# Reading a Helical Surface: a Nanobody Against a LAGLIDADG Homing Endonuclease

A phenylalanine on a helix, set close to several arginines, gives this site its character: a greasy aromatic patch beside strong positive charge. It belongs to a LAGLIDADG homing endonuclease from *Coccomyxa viridis*, one of a family of enzymes that cut DNA at long, specific sequences. The binder was a nanobody, a single antibody domain that reaches its target mainly through three loops, CDR1 to CDR3. Structures and shifts in binding alike were computed, never measured.

Target sequence: MGRYQHKMDSEDIVDKLRYVAGFFDIAGDARIEKGTRLLVSIDRPLASRPNLMRIKEMFGGLVLPSTRGWCVWKVYDDDAIRFVRFIKPHTRIKRRQLEAAEGFSMPASDIRLRRAA

Starting nanobody: QVQLVESGGGPVEAGGSLRLSCAASGRMILPYAMAWFRQAPGKEREFLSVLRMSDGSTSIADSVKGRFTMSRDPAKITVYLQMNGLKPEDTAVYYCAALYDVFATDLPDESYYDDWGQGTQVTVSS

The predicted pose of the binder on its target:
Amino acid sequence: MGRYQHKMDSEDIVDKLRYVAGFFDIAGDARIEKGTRLLVSIDRPLASRPNLMRIKEMFGGLVLPSTRGWCVWKVYDDDAIRFVRFIKPHTRIKRRQLEAAEGFSMPASDIRLRRAA
Amino acid sequence: QVQLVESGGGPVEAGGSLRLSCAASGRMILPYAMAWFRQAPGKEREFLSVLRMSDGSTSIADSVKGRFTMSRDPAKITVYLQMNGLKPEDTAVYYCAALYDVFATDLPDESYYDDWGQGTQVTVSS
Repeated sequence: MGRYQHKMDSEDIVDKLRYVAGFFDIAGDARIEKGTRLLVSIDRPLASRPNLMRIKEMFGGLVLPSTRGWCVWKVYDDDAIRFVRFIKPHTRIKRRQLEAAEGFSMPASDIRLRRAA
Repeated sequence: QVQLVESGGGPVEAGGSLRLSCAASGRMILPYAMAWFRQAPGKEREFLSVLRMSDGSTSIADSVKGRFTMSRDPAKITVYLQMNGLKPEDTAVYYCAALYDVFATDLPDESYYDDWGQGTQVTVSS
């Protein structure tokens, strides 16, 4: 019986965030694509696709095949900054990269009006 | 399509208790916060409580502090409002709402909330 599997499948949302932050620390990237859009991605071997699908269920975005037996989860813009805000407190390696992503994404207080319209 | 659905309302005698629930009717990405509001007849909608989905921390309005408690299901996008010591003044329609804007600076401000439930009626008899 895999206790390992049970810990990784924890029901608590905070534990899920810690788990996802671990994936991000190992294989994640947060960058400004073409100077205009925040992109967050996590690249994994195809065998890890179920874990990326779980991340997609929590945060939205897309899971796509990539080259050489790999797959990637991607999320942009508002969904990307929300991901950053959720997982940054739980990251240990890539926190600086996530802080930079937050700095780029700083908006005016009225950003909700654009979404509501 | 996602819709928030409140349940657990109804008639109750003064001093009694009710537990309200709010759940998504379909797939829902994780909101930044979820909140409870209420609206009594002829009054403006009033903030009651908010829970941050990132860490489960809560804040509650002074008017109901000590009587109402907000919590969540640890695994699902489901939140609860436990209401104890109910008074006739608590009679209102109770609404659940979800906020996605991580830059919202005033979580009690209802204008930040993107998704709303239909409401559930709570009626407290004296």

Residues are numbered sequentially along each chain, not by an antibody scheme. The phenylalanine is F86. In the starting model, the nanobody's L30 (CDR1) lay against it and against the target's I13 and M58, while M53 and S54 (CDR2) touched F86 from another loop. In CDR3, V102 and F103 covered the target's I81 and R85. Charged pairs joined the nanobody's R27 to the target's E57, R72 to D12, and D114 to R112 and R115.

## 1. R27I/L30W

Both substitutions fell in CDR1. R27 formed a salt bridge with the target's E57. L30 sat against I13, M58 and F86 and shared a backbone-to-backbone hydrogen bond with M58. The mutant was predicted to bind far worse, and the working design stayed unchanged. The model offered no trustworthy placement for either new residue. Isoleucine cannot replace arginine's charge, and tryptophan is much bulkier than leucine; either change may have hurt, and the pair cannot be separated.

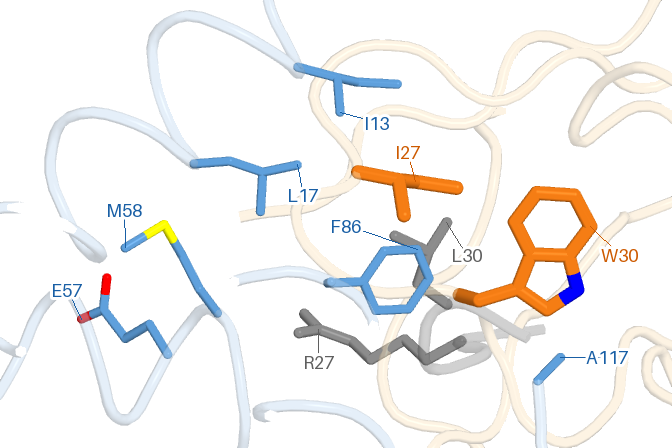
R27I and L30W, with the old side chains in gray, the new ones in orange and target residues including I13, E57, M58 and F86 in blue. Each close-up shows one of several predicted models, with close polar atoms joined by dashes; the text goes by what most predictions agree on, which may be fewer bonds.

## 2. L30A/E110K

Here L30, with the same contacts to the target's I13, M58 and F86, became alanine, and E110 in CDR3, which had no lasting contact with the target, became lysine. Predicted affinity fell sharply, so neither substitution was kept. No reliable pose emerged from which to read new contacts. Alanine offers far less hydrophobic surface than leucine, a plausible cause, though the charge reversal at E110 may have contributed.

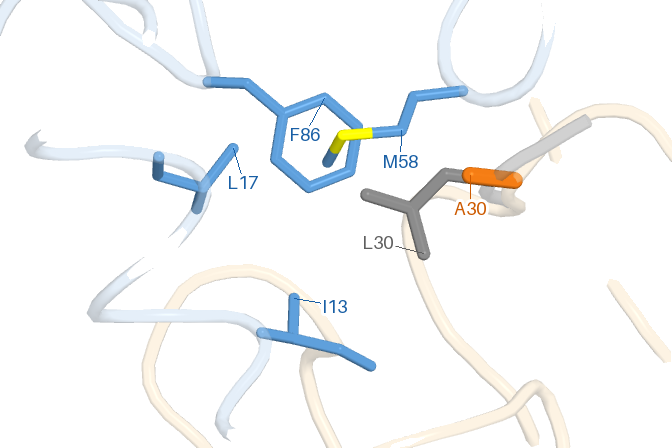
L30A laid onto the earlier design's pose, near the target's I13, L17, M58 and F86.

## 3. L30F/S111G

L30 was now exchanged for phenylalanine. Alongside it, S111 in CDR3, whose backbone hydrogen-bonded to the target's R112, became glycine. This mutant too was predicted to bind far worse than the working design, which remained the starting sequence. The new contacts could not be placed with confidence. Phenylalanine is hydrophobic but larger and flatter than leucine, so a poor fit is possible; the glycine remains an equally open explanation.

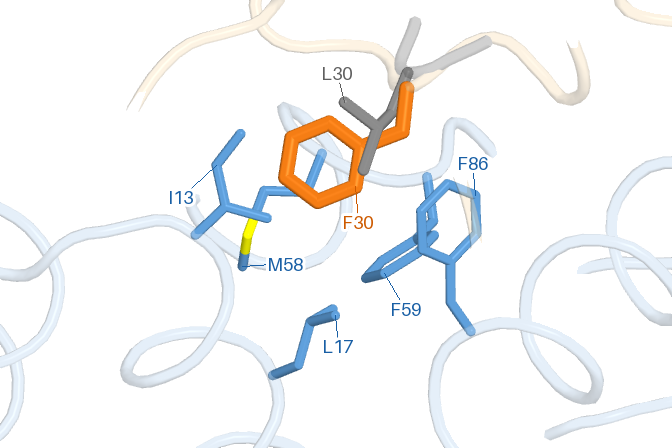
L30F beside the target's I13, L17, M58, F59 and F86.

## 4. I29L

I29, next to L30 in CDR1, rested on the target's M58 and F59. Leucine has the same number of carbons, branched at a different point. Even so, the prediction was a large loss of affinity, and isoleucine stayed. With no dependable pose for L29, the contacts do not explain why so mild a substitution scored so badly. Shape is the only obvious difference.

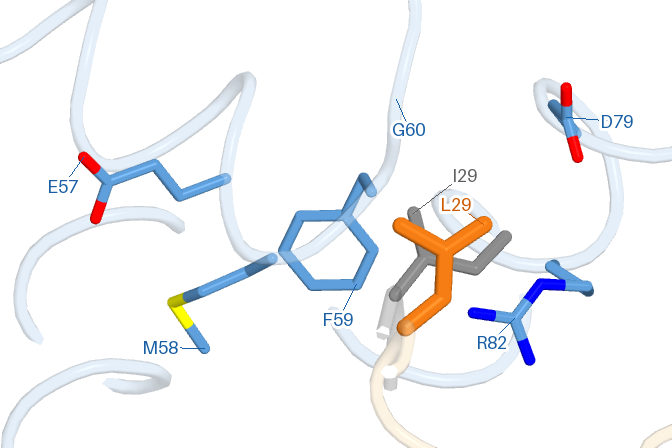
I29L and the surrounding target residues, among them E57, M58, F59 and G60.

## 5. Y32R

Y32, also in CDR1, made only light contact with the target's R82 and F86. Arginine replaced its aromatic ring with a long, positively charged chain. Much weaker binding was predicted, and the working design kept its tyrosine. The new side chain had no credible position in the model. Bringing a positive charge towards a surface already rich in arginine probably caused repulsion.

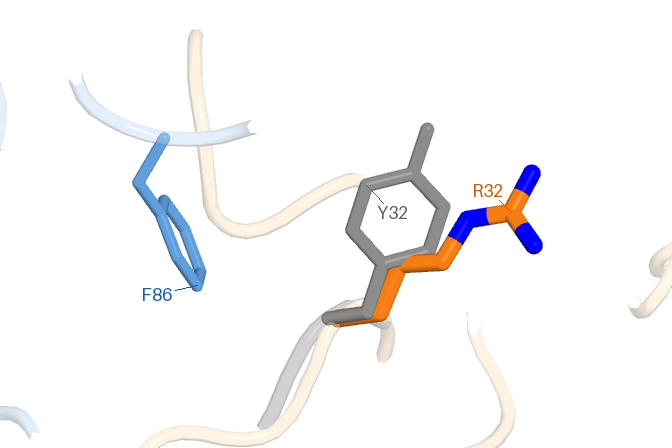
Y32R laid onto the earlier design's pose, near the target's F86.

## 6. S54D

In CDR2, S54 lay against the target's F86. Aspartate is somewhat larger and carries a negative charge. The mutant was predicted to bind better, so S54D was carried forward into a new working design. D54 still touched F86, while the framework residue A75 no longer rested against the target's E11. No new contact accounts for the gain. A general attraction between the acid and the target's nearby arginines is one possibility, but no salt bridge appeared.

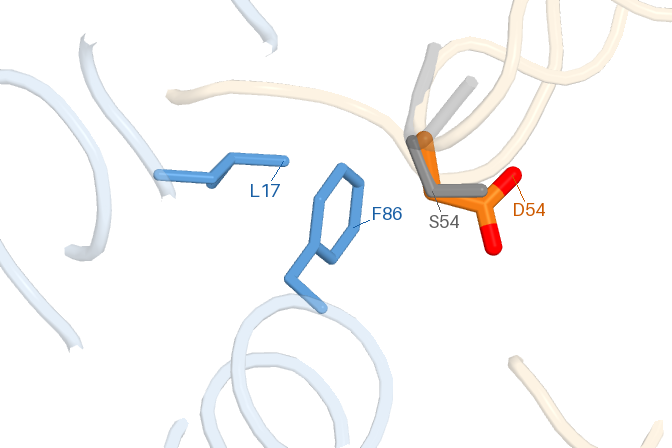
S54D, shown with the target's L17 and F86.

## 7. I29T/Y100K

With S54D in place, I29 became threonine and Y100 in CDR3 became lysine. I29 covered the target's M58 and F59; Y100 lay on R82 and hydrogen-bonded to it through its own backbone. Predicted affinity fell, and both substitutions were dropped. T29 kept its two neighbors, but K100 only grazed R82 and lost the backbone bond, as did A75 its backbone bond to the target's K16. Lysine facing arginine sets like charges together, a likely handicap, though threonine's share is unknown.

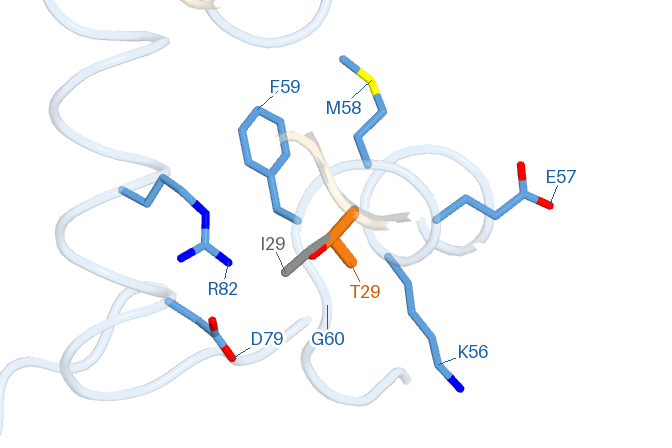
I29T near the target's K56, E57, M58, F59, G60, D79 and R82.

## 8. Y100F

This substitution removed only the hydroxyl group of Y100, which again lay on the target's R82 and bonded to it through the backbone. Predicted binding was essentially level with the working design, which kept its tyrosine. F100 preserved both contacts. The hydroxyl therefore seems to have mattered little, while an uncharged aromatic ring suited the arginine's flank.

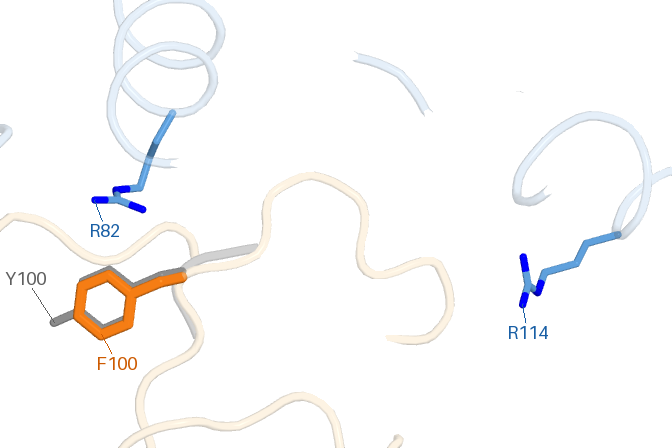
Y100F beside the target's R82 and R114.

## 9. V102D

V102, in the middle of CDR3, nestled against the target's I81, R82 and R85, and its backbone hydrogen-bonded to R85. Aspartate might look attractive beside two arginines. The prediction, however, was a severe loss, and valine was retained. No convincing pose was found for D102. A likely reason is that a charged, polar group is a poor substitute for valine's hydrophobic surface against I81.

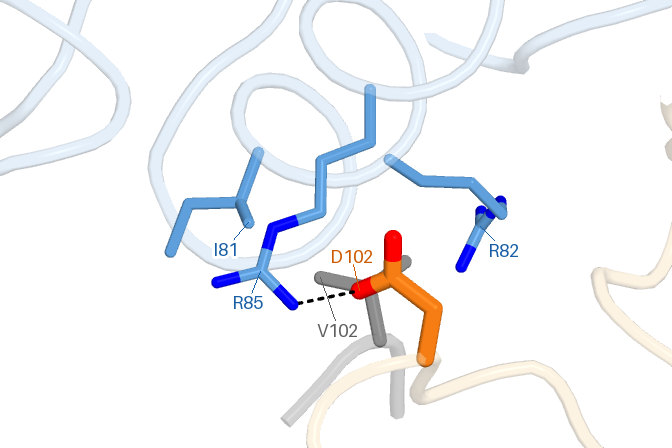
V102D among the target's I81, R82 and R85.

## 10. D115I

D115, near the end of CDR3, had no lasting contact with the target. Isoleucine exchanged its negative charge for a hydrophobic side chain. Predicted affinity dropped steeply, and D115 stayed. The model could not settle the altered residue, and the earlier contacts offer no direct explanation. Losing an acid opposite an arginine-rich target may have mattered at longer range.

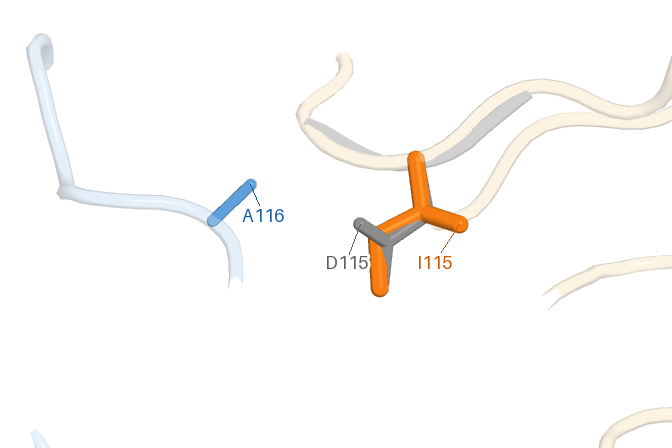
D115I laid onto the earlier design's pose, near the target's A116.

## 11. I29L/L107F

I29L returned, now on the S54D background and joined by L107F in CDR3. I29 touched the target's M58 and F59; L107 had no steady contact. The mutant was predicted to bind better, and both substitutions entered the working design. L29 kept its former neighbors and added G60, whereas F107 still touched nothing consistently. Backbone hydrogen bonds from A75 to K16 and from Y100 to R82 disappeared. Leucine's extra hydrophobic contact may have helped, but I29L alone had scored badly before S54D, so the gain cannot be assigned to either partner.

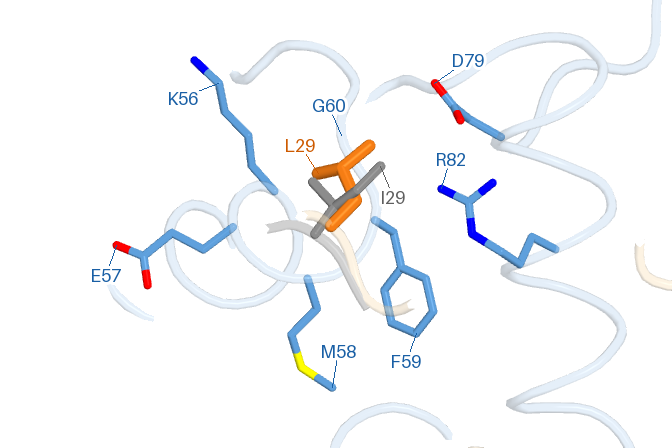
I29L with target residues including M58, F59, G60 and R82.

## 12. Y32W

Y32 still made only faint contact, now with the target's R82, R85 and F86. Tryptophan offered a larger aromatic surface without adding charge. Predicted affinity rose, and Y32W joined S54D, I29L and L107F in the working design. W32 lay firmly against R85 and F86, and A75 regained its backbone bond to K16. The broader ring system probably covered the target's phenylalanine and the arginine's flank more fully.

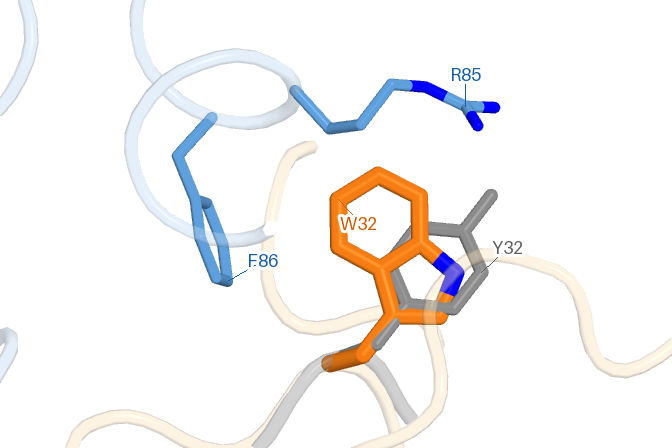
Y32W against the target's R85 and F86.

## 13. L29Y

L29, in contact with the target's M58, F59 and G60, was replaced by tyrosine, a larger aromatic residue with a polar tip. The result was a predicted tie, and leucine was kept. Y29 held all three contacts and added E57. That extra neighbor brought no visible benefit; the site apparently tolerated either side chain in this background.

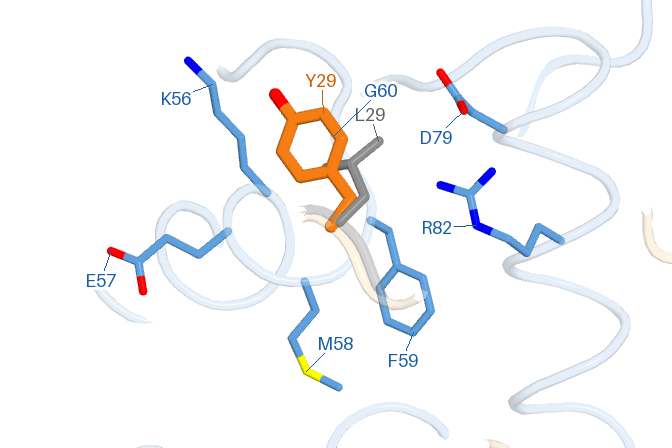
L29Y near target residues including E57, M58, F59 and G60.

## 14. L30P

In the working design, L30 touched the target's I13, M58, F59 and F86. Its backbone also hydrogen-bonded to the backbone of M58 and to R82. Proline was predicted to bind far worse, so leucine remained. No believable arrangement was recovered for P30. Proline's rigid ring restricts the backbone and fills space differently from leucine, which could have upset this closely held position.

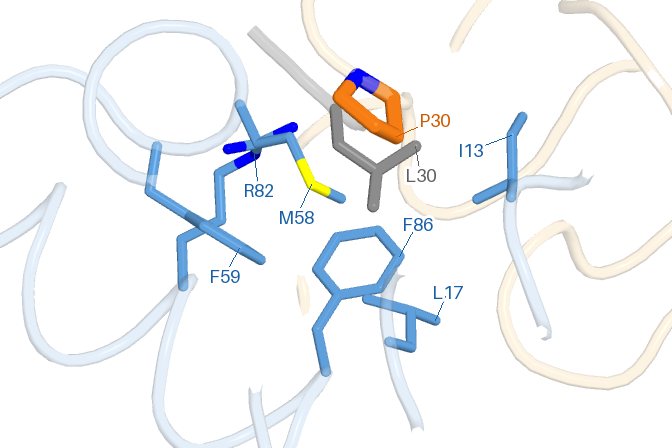
L30P among the target's I13, L17, M58, F59, R82 and F86.

## 15. Y112R

Y112 in CDR3 had touched the target's R112 in the starting model but had no steady contact in the working design. Arginine brought a positive charge in place of the aromatic ring. Predicted affinity was practically unchanged, and tyrosine stayed. R112 of the nanobody likewise found no lasting partner, which fits the small effect.

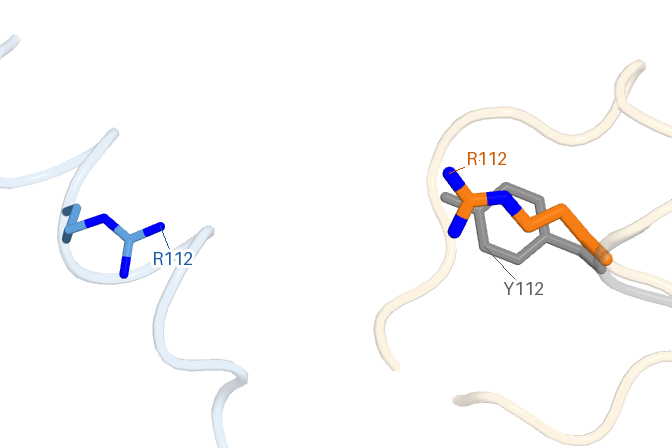
Y112R on the nanobody, near the target's own R112.

## What this target wants from a binder

The best design overall was the one reached with Y32W. It carried I29L, Y32W, S54D and L107F, and was predicted to bind far better than the starting nanobody.

Final nanobody: QVQLVESGGGPVEAGGSLRLSCAASGRMLLPWAMAWFRQAPGKEREFLSVLRMDDGSTSIADSVKGRFTMSRDPAKITVYLQMNGLKPEDTAVYYCAALYDVFATDFPDESYYDDWGQGTQVTVSS

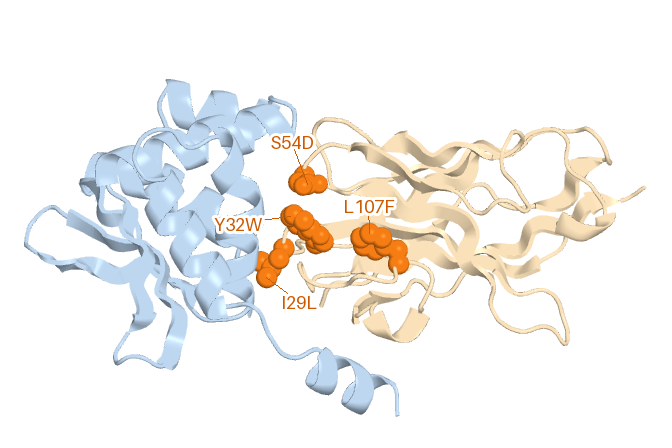
The whole final complex, with the target in pale blue, the binder in pale orange and the changed side chains as orange spheres.

The predictions favor a hydrophobic CDR1 centered on L30, which meets the target's I13, M58, F59 and F86. Every mutant that replaced this leucine scored far worse, although only L30P tested the position alone. Position 32 favors a broad, uncharged aromatic: tryptophan improved on tyrosine, and arginine was strongly disfavored. Position 29 depends on context. Leucine failed in the starting design but belonged to a later gain, and tyrosine then matched it.

In CDR2, aspartate at position 54 is favored beside F86, for reasons the contacts leave open. In CDR3, V102 should stay hydrophobic against I81, R82 and R85, since aspartate was heavily penalized. Position 100 accepts tyrosine or phenylalanine over R82; lysine looks unwise, though it was tried only alongside I29T. D115 is best kept despite lacking a steady contact. F103, against I81, S105, M106 and P107, and D114, in a salt bridge with R115, also belong to the final interface but were never varied.

The broader lesson is to cover the target's greasy patch with well-fitted hydrophobic and aromatic side chains, and to avoid pointing new positive charge at its arginines. Negative charge is no cure-all: the predictions favored it at position 54 and rejected it at position 102.